The starting design is a 126-residue nanobody with no reliably predicted position on its target, a PIG-L family deacetylase from Nocardiaceae. All structures and outcomes here come from structure prediction, and none has been tested experimentally.

Target: MIDLDDEGTPAHLWTAWGAEHRALEIESCQRLVVVAPHPDDEILGAGGLIALARSNDIPVTVVIVTDGEGAYPGSASYTPRALASLRIEESRRAARVVGAQAPTRLGFPDGAVGSREDELTSALRGVLFRETGPDVWCATTWRNDGHPDHEAVGRATAAACTSSGATLLEFPVWMFQWAHPDDSVVPSDRARTLALPAKIVRTKLAAIDEYSSQTIAASTHPADRPILPPHVLERFAGRSETFFV

Starting design: EVQLVESGGGLVQAGGSLRLFCAASGFTVSGYAMAWLRQAPGKRREWVADITRVGFTFYADSVKDRFTISRDNAKNTVSLQMNSLKPEDTAIYFCARIYAGVIDFDLDDDDAFDYWGQGTQVTVSS

Folding the sequences together gives this model.
């Protein structure tokens, strides 16, 4: 698991890295599906893409694989059941902010998606059943992002996109914490940068605000420290988003 | 009862600085996005800056890099540090609370805000 006490790679290095890539151009997208392992991943990695698609009247479906119930082991404030209920509601509000309909929930167990990866692939093929051809875009977490759930969701979504012919876009989330732009494992040659207009940035950040359980400490207890502290959030607050194509 | 009370306005020379304060009562500022707006004589009210619940800040182009919005949760206040003031910054400055639970708003639309203070006058002499 990524160590959030480690500051990780500074956001400005990723901003400079992102400026070097070819643009991701939304004009060929007629439909967007976003597949997120946990509630917040869809906004962190693709909230700008969702908001921009909706500002162009492109239909968006958000699929959230787990309810994120395992985010705070040992919490003084949350049981897993209470946290799941809270994160479901947060995700509905975040979707409304970016102009999407309420997310489709798949209900896979947080932290154990990989043990049911074949079942997830089958479910995602069902989601994409009538979503065929490269003008359907499907965005999900990068297959080497460093979190087992993110990687499993990435693989399952890639397999489903191969079946439907949809264009796969992979967004990093935890890569920004543990990798450096110069690392050979970072697939910079596949990277595309989506520039976000100021209004879209504001919309994305307002959607992140809805995830209070992930951004604001529920108590002073160490187990309640937020998953998304300021140094993590900084990487998603810029004027662009990165997708590997 | 929700109240917002602005203070810290006054007369200042061009190039000078002022710090405005907004004291909130009847709610906790940390639970809401909060904004500063201003209205110059004969003009409509315009958004100046806002701060989200998690602390993201936004600024109008006319004040960017000169003004800083901040929040003090312990004092239940929002403040606006205004540096390098210009005569065109002369206005009544209002603190406002952004309507909770709906973020799809036009910043020029007064319906984006559910409570307002009485305002504080800032006058910048040349």
């Amino acid at each position: 698991m990524i160590d959030l006490d480690d500051e990780g790679t500074p956001a400005h290095l990723w901003t400079a890295w992102g400026a070097e890539h070819r643009a991701l151009e939304i004009e060929s997208c007629q439909r967007l599906v976003v597949v997120a392992p946990h509630p917040d991943d869809e906004i962190l990695g693709a909230g700008g893409l969702i908001a921009l698609a909706r500002s162009n009247d492109i239909p968006v479906t958000v699929v959230i694989v787990t309810d994120g119930e395992g985010a705070y082991p040992g919490s003084a404030s949350y049981t897993p059941r209470a946290l799941a209920s809270l994160r479901i509601e947060e995700s509905r509000r975040a979707a409304r902010v970016v102009g999407a309909q309420a997310p489709t929930r798949l209900g896979f167990p947080d932290g154990a998606v990989g043990s049911r990866e074949d079942e997830l692939t089958s479910a995602l093929r069902g989601v994409l059943f009538r979503e065929t051809g490269p003008d359907v875009w499907c965005a999900t977490t990068w297959r080497n992002d460093g979190h087992p759930d993110h990687e499993a969701v990435g693989r399952a979504t890639a397999a489903a996109c191969t079946s439907s012919g949809a264009t796969l876009l992979e967004f990093p989330v935890w890569m920004f914490q543990w990798a450096h732009p110069d690392d050979s494992v970072v697939p910079s040659d596949r990277a595309r940068t989506l520039a976000l207009p100021a209004k879209i940035v504001r919309t994305k950040l307002a959607a992140i605000d809805e995830y209070s359980s992930q951004t604001i400490a529920a108590s002073t207890h160490p187990a309640d420290r937020p998953i998304l502290p300021p140094h993590v959030l900084e990487r998603f607050a810029g004027r662009s988003e990165t997708f590997f194509v | 009862e929700v109240q917002l009370v602005e203070s810290g306005g006054g007369l200042v020379q061009a190039g000078g600085s002022l710090r405005l304060f907004c004291a909130a009562s009847g709610f906790t500022v940390s639970g809401y996005a909060m904004a500063w707006l201003r209205q110059a004589p004969g003009k409509r009210r315009e958004w100046v800056a806002d701060i989200t619940r998690v602390g993201f800040t936004f600024y109008a182009d006319s004040v960017k890099d000169r003004f800083t919005i901040s929040r003090d949760n312990a004092k239940n206040t929002v403040s606006l540090q205004m540096n390098s003031l210009k005569p065109e910054d002369t206005a009544i400055y209002f603190c406002a609370r952004i309507y909770a639970g709906v973020i799809d708003f036009d910043l020029d639309d007064d319906d984006a805000f559910d409570y307002w203070g009485q305002g504080t006058q800032v006058t910048v002499s040349s």

Residues are numbered sequentially along each chain, not by an antibody scheme. Each step mutates the binding loops (CDRs) of the best design so far, called the parent sequence, and is judged against it.

## Step 1: Position 54

With Val54→Thr in CDR2, the nanobody is predicted to bind worse. Threonine keeps valine's branched shape but trades a methyl for a hydroxyl. Neither version docks reliably, so contacts cannot explain the loss.

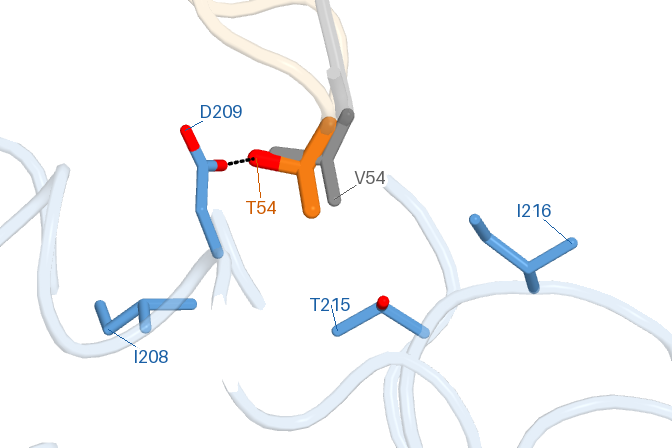
Val54→Thr near target Asp209 and Thr215, with the old side chain gray, the new one orange and target residues blue. These views use one predicted model apiece and draw its polar contacts as dashes; the text follows the consensus of the predictions, so the two can differ.

## Step 2: Positions 100 and 103

Ala100→Glu + Ile103→Leu is predicted to bind about as well as the parent sequence, which stays in place. Adding a charge and reshaping a hydrophobic side chain in CDR3 leaves the docking just as unsettled.

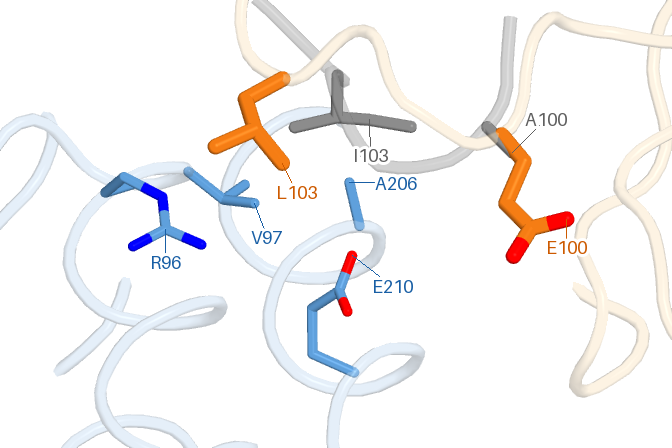
Ala100→Glu + Ile103→Leu with target Arg96, Val97, Ala206 and Glu210.

## Step 3: Position 53

Arg53→Tyr gives a variant predicted to bind worse. CDR2 exchanges a flexible, positive side chain for an aromatic ring, but there is still no dependable interface to interpret.

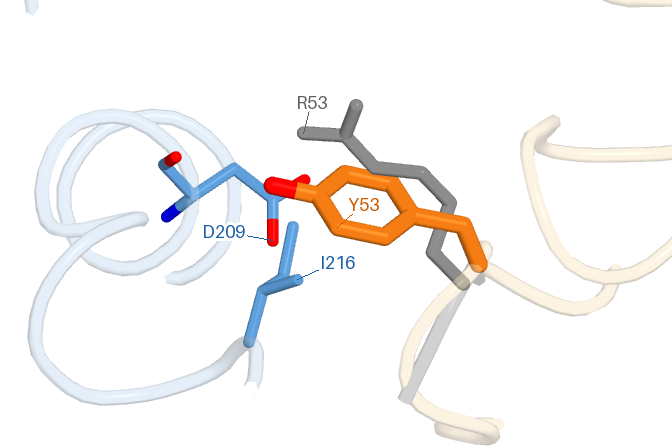
Arg53→Tyr near target Asp209 and Ile216, with the old binder overlaid on the new pose.

## Step 4: Positions 54 and 103

The pair Val54→Leu + Ile103→Leu is predicted to bind worse. Both mutations preserve hydrophobic character, and without a settled pose the cause is unclear. The starting design remains the parent sequence.

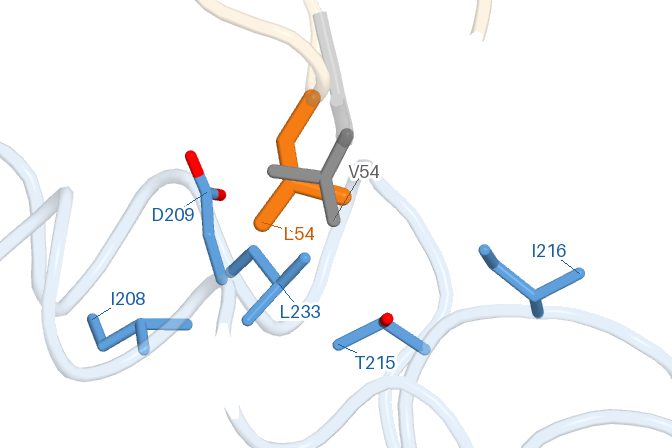
Val54→Leu among target Ile208, Asp209, Thr215 and Leu233.

## Step 5: Positions 52 and 53

Thr52→Ser + Arg53→Lys is predicted to bind better and becomes the parent sequence. A defined interface appears, with CDR2 against target Asp209. Binder Ser52 hydrogen-bonds to this aspartate. Binder Lys53 rests against it, bonding to it through its own backbone and also to the aspartate's backbone. The smaller side chains may let the loop approach closely, though neither mutation can be credited alone.

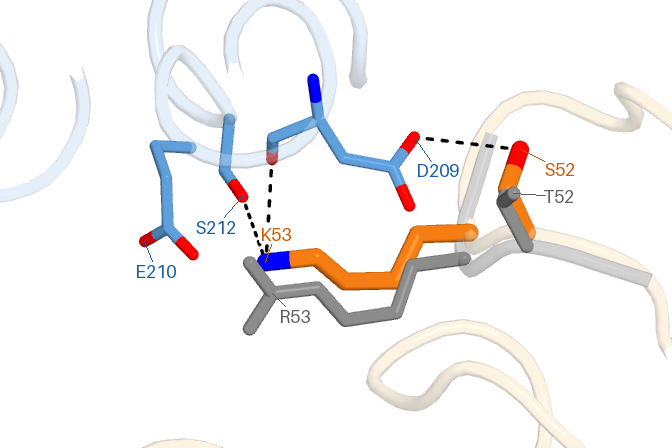
Thr52→Ser + Arg53→Lys beside target Asp209, Glu210 and Ser212.

## Step 6: Position 58

After Phe58→Glu in CDR2, the design is predicted to bind far worse. The parent's ring lies against target Arg202 and Leu205, whereas the variant has no dependable pose. Although glutamate could in principle pair with arginine, this patch seems to need nonpolar packing.

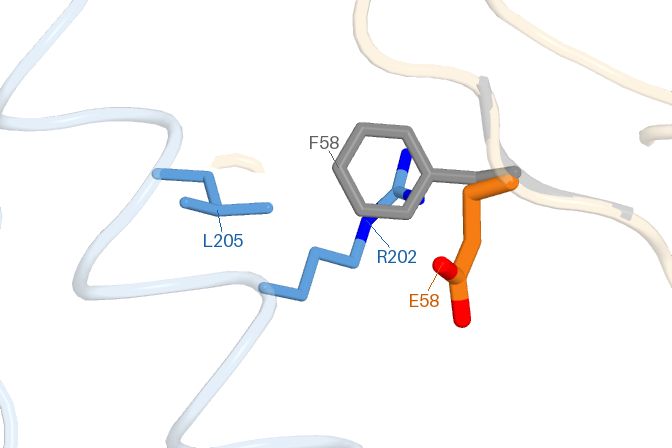
Phe58→Glu with target Arg202 and Leu205, the variant overlaid on the earlier pose.

## Step 7: Positions 54, 58 and 107

Val54→Tyr + Phe58→Leu + Leu107→Phe is predicted to bind far worse. In the parent sequence, Val54 fits against target Thr215 and Leu233, Phe58 covers target Arg202 and Leu205, and Leu107 of CDR3 grazes that arginine. The variant loses reliable docking, perhaps through crowding by the new rings, but the effects cannot be separated.

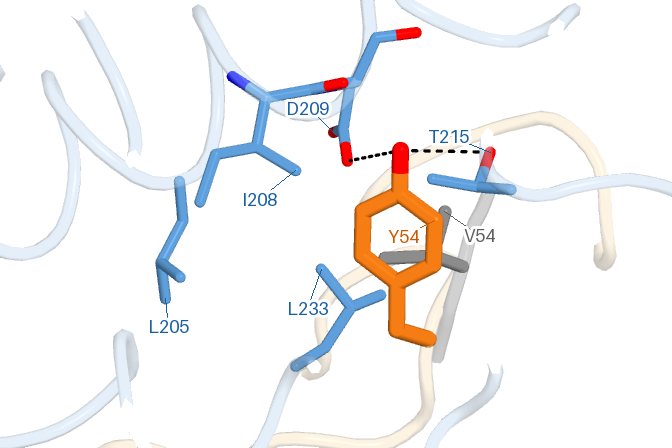
Val54→Tyr among target Leu205, Asp209, Thr215 and Leu233.

## Step 8: Positions 50, 103 and 105

Combining Asp50→Gln + Ile103→Trp + Phe105→Gln yields a design predicted to bind far worse. Its placement becomes uncertain. Neutral glutamine cannot reproduce the salt bridge from CDR2 Asp50 to target Arg202. CDR3 also loses the ring lying on target Arg202 and Ala206, and gains bulk where Ile103 meets target Arg96. Any of these could contribute.

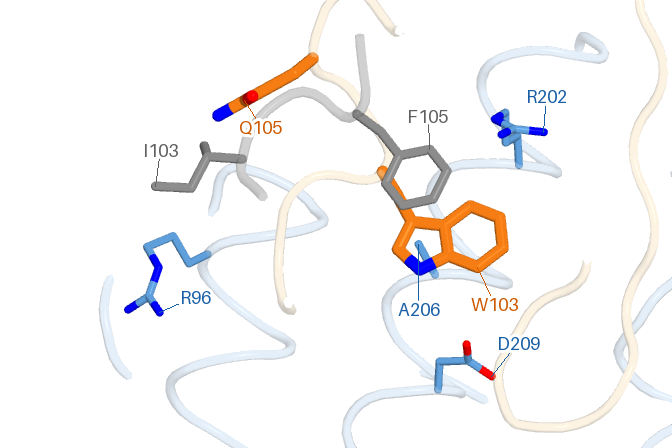
Ile103→Trp + Phe105→Gln near target Arg96, Arg202 and Ala206, the variant overlaid on the earlier pose.

## Step 9: Positions 54, 56 and 105

Val54→Trp + Phe56→Leu + Phe105→Ile is predicted to bind worse. The parent's Phe56, in CDR2, occupies a hydrophobic patch of target Leu205, Ile208 and Ala237. Shrinking both phenylalanines while enlarging residue 54 plausibly spoils the fit, though the variant's pose is too uncertain to show how.

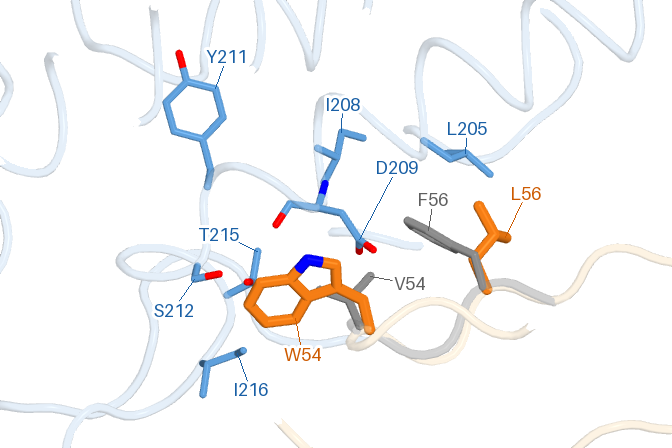
Val54→Trp + Phe56→Leu near target Leu205, Ile208 and Thr215, the variant overlaid on the earlier pose.

## Step 10: Positions 53 and 101

With Lys53→Arg + Gly101→Val, the nanobody is predicted to bind worse. Arg53 keeps the contacts with target Asp209 and adds a salt bridge to target Glu210, while Val101 in CDR3 only brushes target Arg96 and Glu210. Meanwhile, binder Val54 leaves target Leu233 and binder Phe105 leaves target Ala206. That lost packing may outweigh the new charge pair.

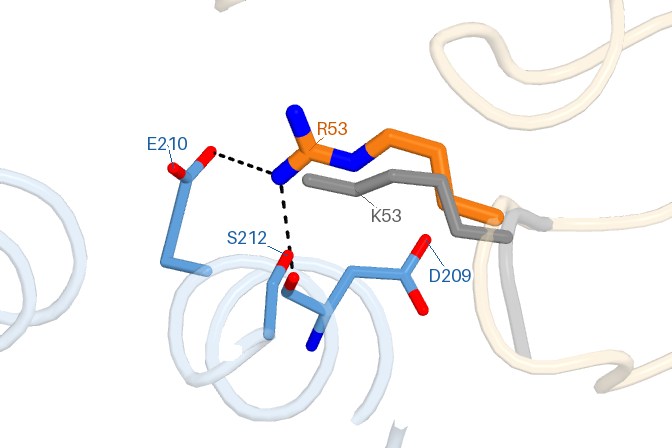
Lys53→Arg beside target Asp209, Glu210 and Ser212.

## Step 11: Positions 50, 54 and 105

Asp50→Gln + Val54→Ile + Phe105→Tyr is predicted to bind far worse. Two packing residues grow slightly, the charge that pairs with target Arg202 disappears, and docking becomes unreliable. As in step 8, the salt bridge is a suspect, but both steps also alter binder Phe105.

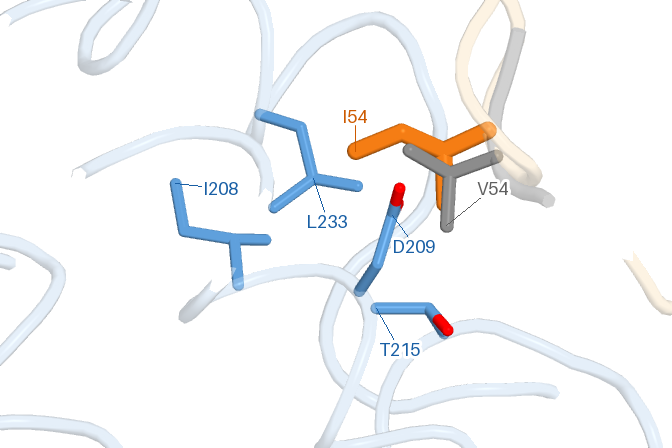
Val54→Ile among target Ile208, Asp209, Thr215 and Leu233.

## Step 12: Positions 101 and 103

The variant Gly101→Val + Ile103→Leu is predicted to bind better, and both mutations are carried forward. Where glycine has no steady contact, Val101 packs against target Ala206, which binder Phe105 relinquishes. Residue 103 moves from target Arg96 to target Ala51, Arg54 and Val98, and forms a main-chain hydrogen bond with target Val97. Each mutation has appeared before without a gain, so the benefit seems to depend on context.

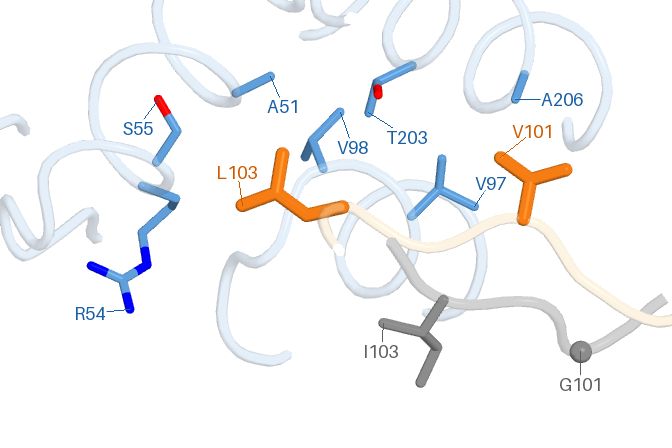
Gly101→Val + Ile103→Leu with target Ala51, Arg54, Val97, Val98 and Ala206, the old binder overlaid on the new pose.

## Step 13: Position 54

Val54→His is predicted to bind worse. Histidine hydrogen-bonds to target Asp209 and Thr215 but gives up valine's contact with target Leu233. Binder Ser52 and Lys53 each lose a hydrogen bond to Asp209, suggesting that the ring disturbs the loop. Added packing by binder Phe58 and Leu107 apparently does not compensate.

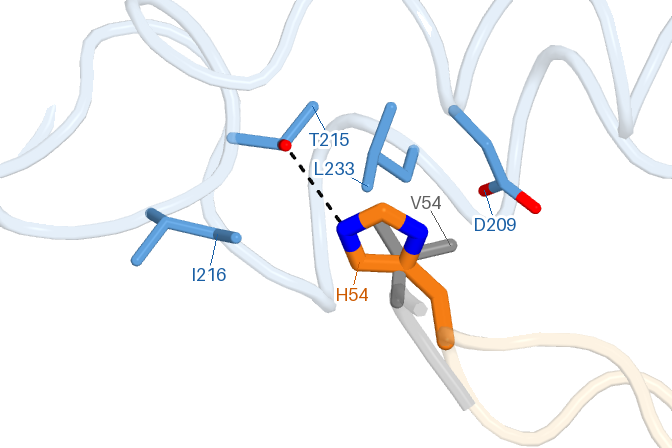
Val54→His among target Asp209, Thr215, Ile216 and Leu233.

## Step 14: Position 102

With Val102→Gly, the design is predicted to bind better and takes over as the parent sequence. Valine only skims target Arg96 and Val97, and glycine is equally marginal against target Val97 and Thr203. Next door, however, the backbone of binder Leu103 gains a hydrogen bond to target Lys199. Glycine's flexibility probably lets CDR3 settle into this arrangement.

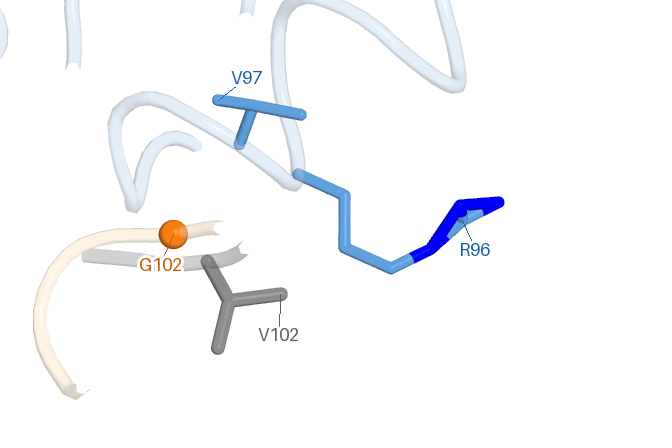
Val102→Gly beside target Arg96 and Val97.

## Step 15: Positions 53, 54 and 58

Lys53→Arg + Val54→Thr + Phe58→Ile is predicted to bind far better, and all three are kept. Ile58 retains the contacts with target Arg202 and Leu205 and adds target Ala198 and Val201 along the same helix. Binder Trp47, Ser52 and Phe56 gain packing against target Ala198, Leu205 and Pro230, respectively.

Arg53 and Thr54 hydrogen-bond to target Asp209, although Ser52 no longer does. Residue 53 also loses a salt bridge to target Glu210, residue 54 its hydrophobic contacts, and Leu103 its contact with target Val98. Broader coverage of the helix may outweigh these losses, but no mutation is isolated here.

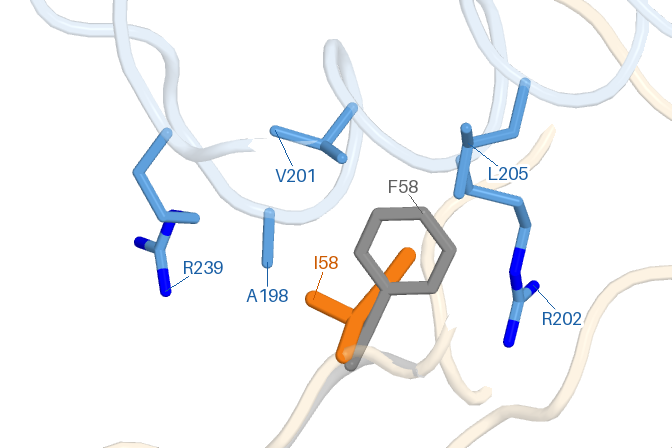
Phe58→Ile against target Ala198, Val201, Arg202 and Leu205, the old binder overlaid on the new pose.

## Step 16: Positions 33 and 107

Ala33→Phe + Leu107→Pro produces a variant predicted to bind far worse. Unlike alanine, Phe33 in CDR1 reaches target Arg202, Leu205 and Ala206. Pro107 still touches target Arg202 but loses leucine's packing on target Ala198 and Lys199 and its backbone hydrogen bond to the arginine. Binder Val101 and Leu103 find new contacts, while Arg53 loses its hydrogen bond and Phe56 leaves target Pro230. The added ring, the rigid proline or both may shift the interface.

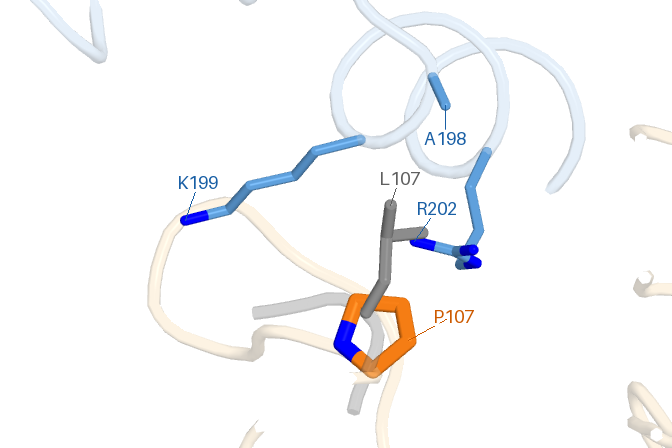
Leu107→Pro beside target Ala198, Lys199 and Arg202.

## The resulting design

The best design is that of step 15, which docks confidently and is predicted to bind far better than the start. It carries Thr52→Ser + Val54→Thr + Phe58→Ile + Gly101→Val + Val102→Gly + Ile103→Leu, with arginine restored at position 53.

Final design: EVQLVESGGGLVQAGGSLRLFCAASGFTVSGYAMAWLRQAPGKRREWVADISRTGFTIYADSVKDRFTISRDNAKNTVSLQMNSLKPEDTAIYFCARIYAVGLDFDLDDDDAFDYWGQGTQVTVSS

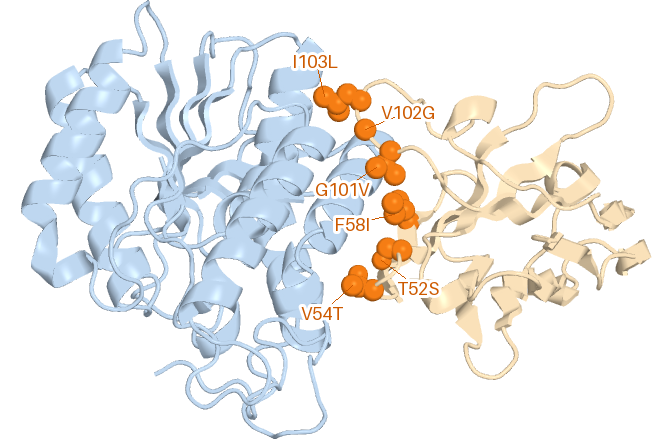
The final complex, with the target pale blue, the binder pale orange and side chains that differ from the start as orange spheres.

The predictions favor a binder that covers the target helix from Ala198 to Glu210 with hydrophobic side chains: framework Trp47, Phe56 and Ile58 in CDR2, and Val101 and Leu107 in CDR3. Binder Leu103 extends this surface to target Ala51, Arg54 and Ser55, with a flexible glycine preferred beside it at 102.

They also favor partners for the helix's charges. Binder Asp50 pairs with target Arg202, and binder Asp106 with target Lys199. Target Asp209 takes hydrogen bonds from binder Arg53 and Thr54, next to a small Ser52.

The predictions disfavor glutamate at binder position 58, and every variant with a residue larger than valine at 54 fares worse. Neutralizing Asp50, replacing Phe56 or Phe105, and introducing Phe33 or Pro107 also look risky, though these appear only in combinations. Finally, context matters: Thr54 is unfavorable alone in the starting design, yet belongs to the best predicted interface.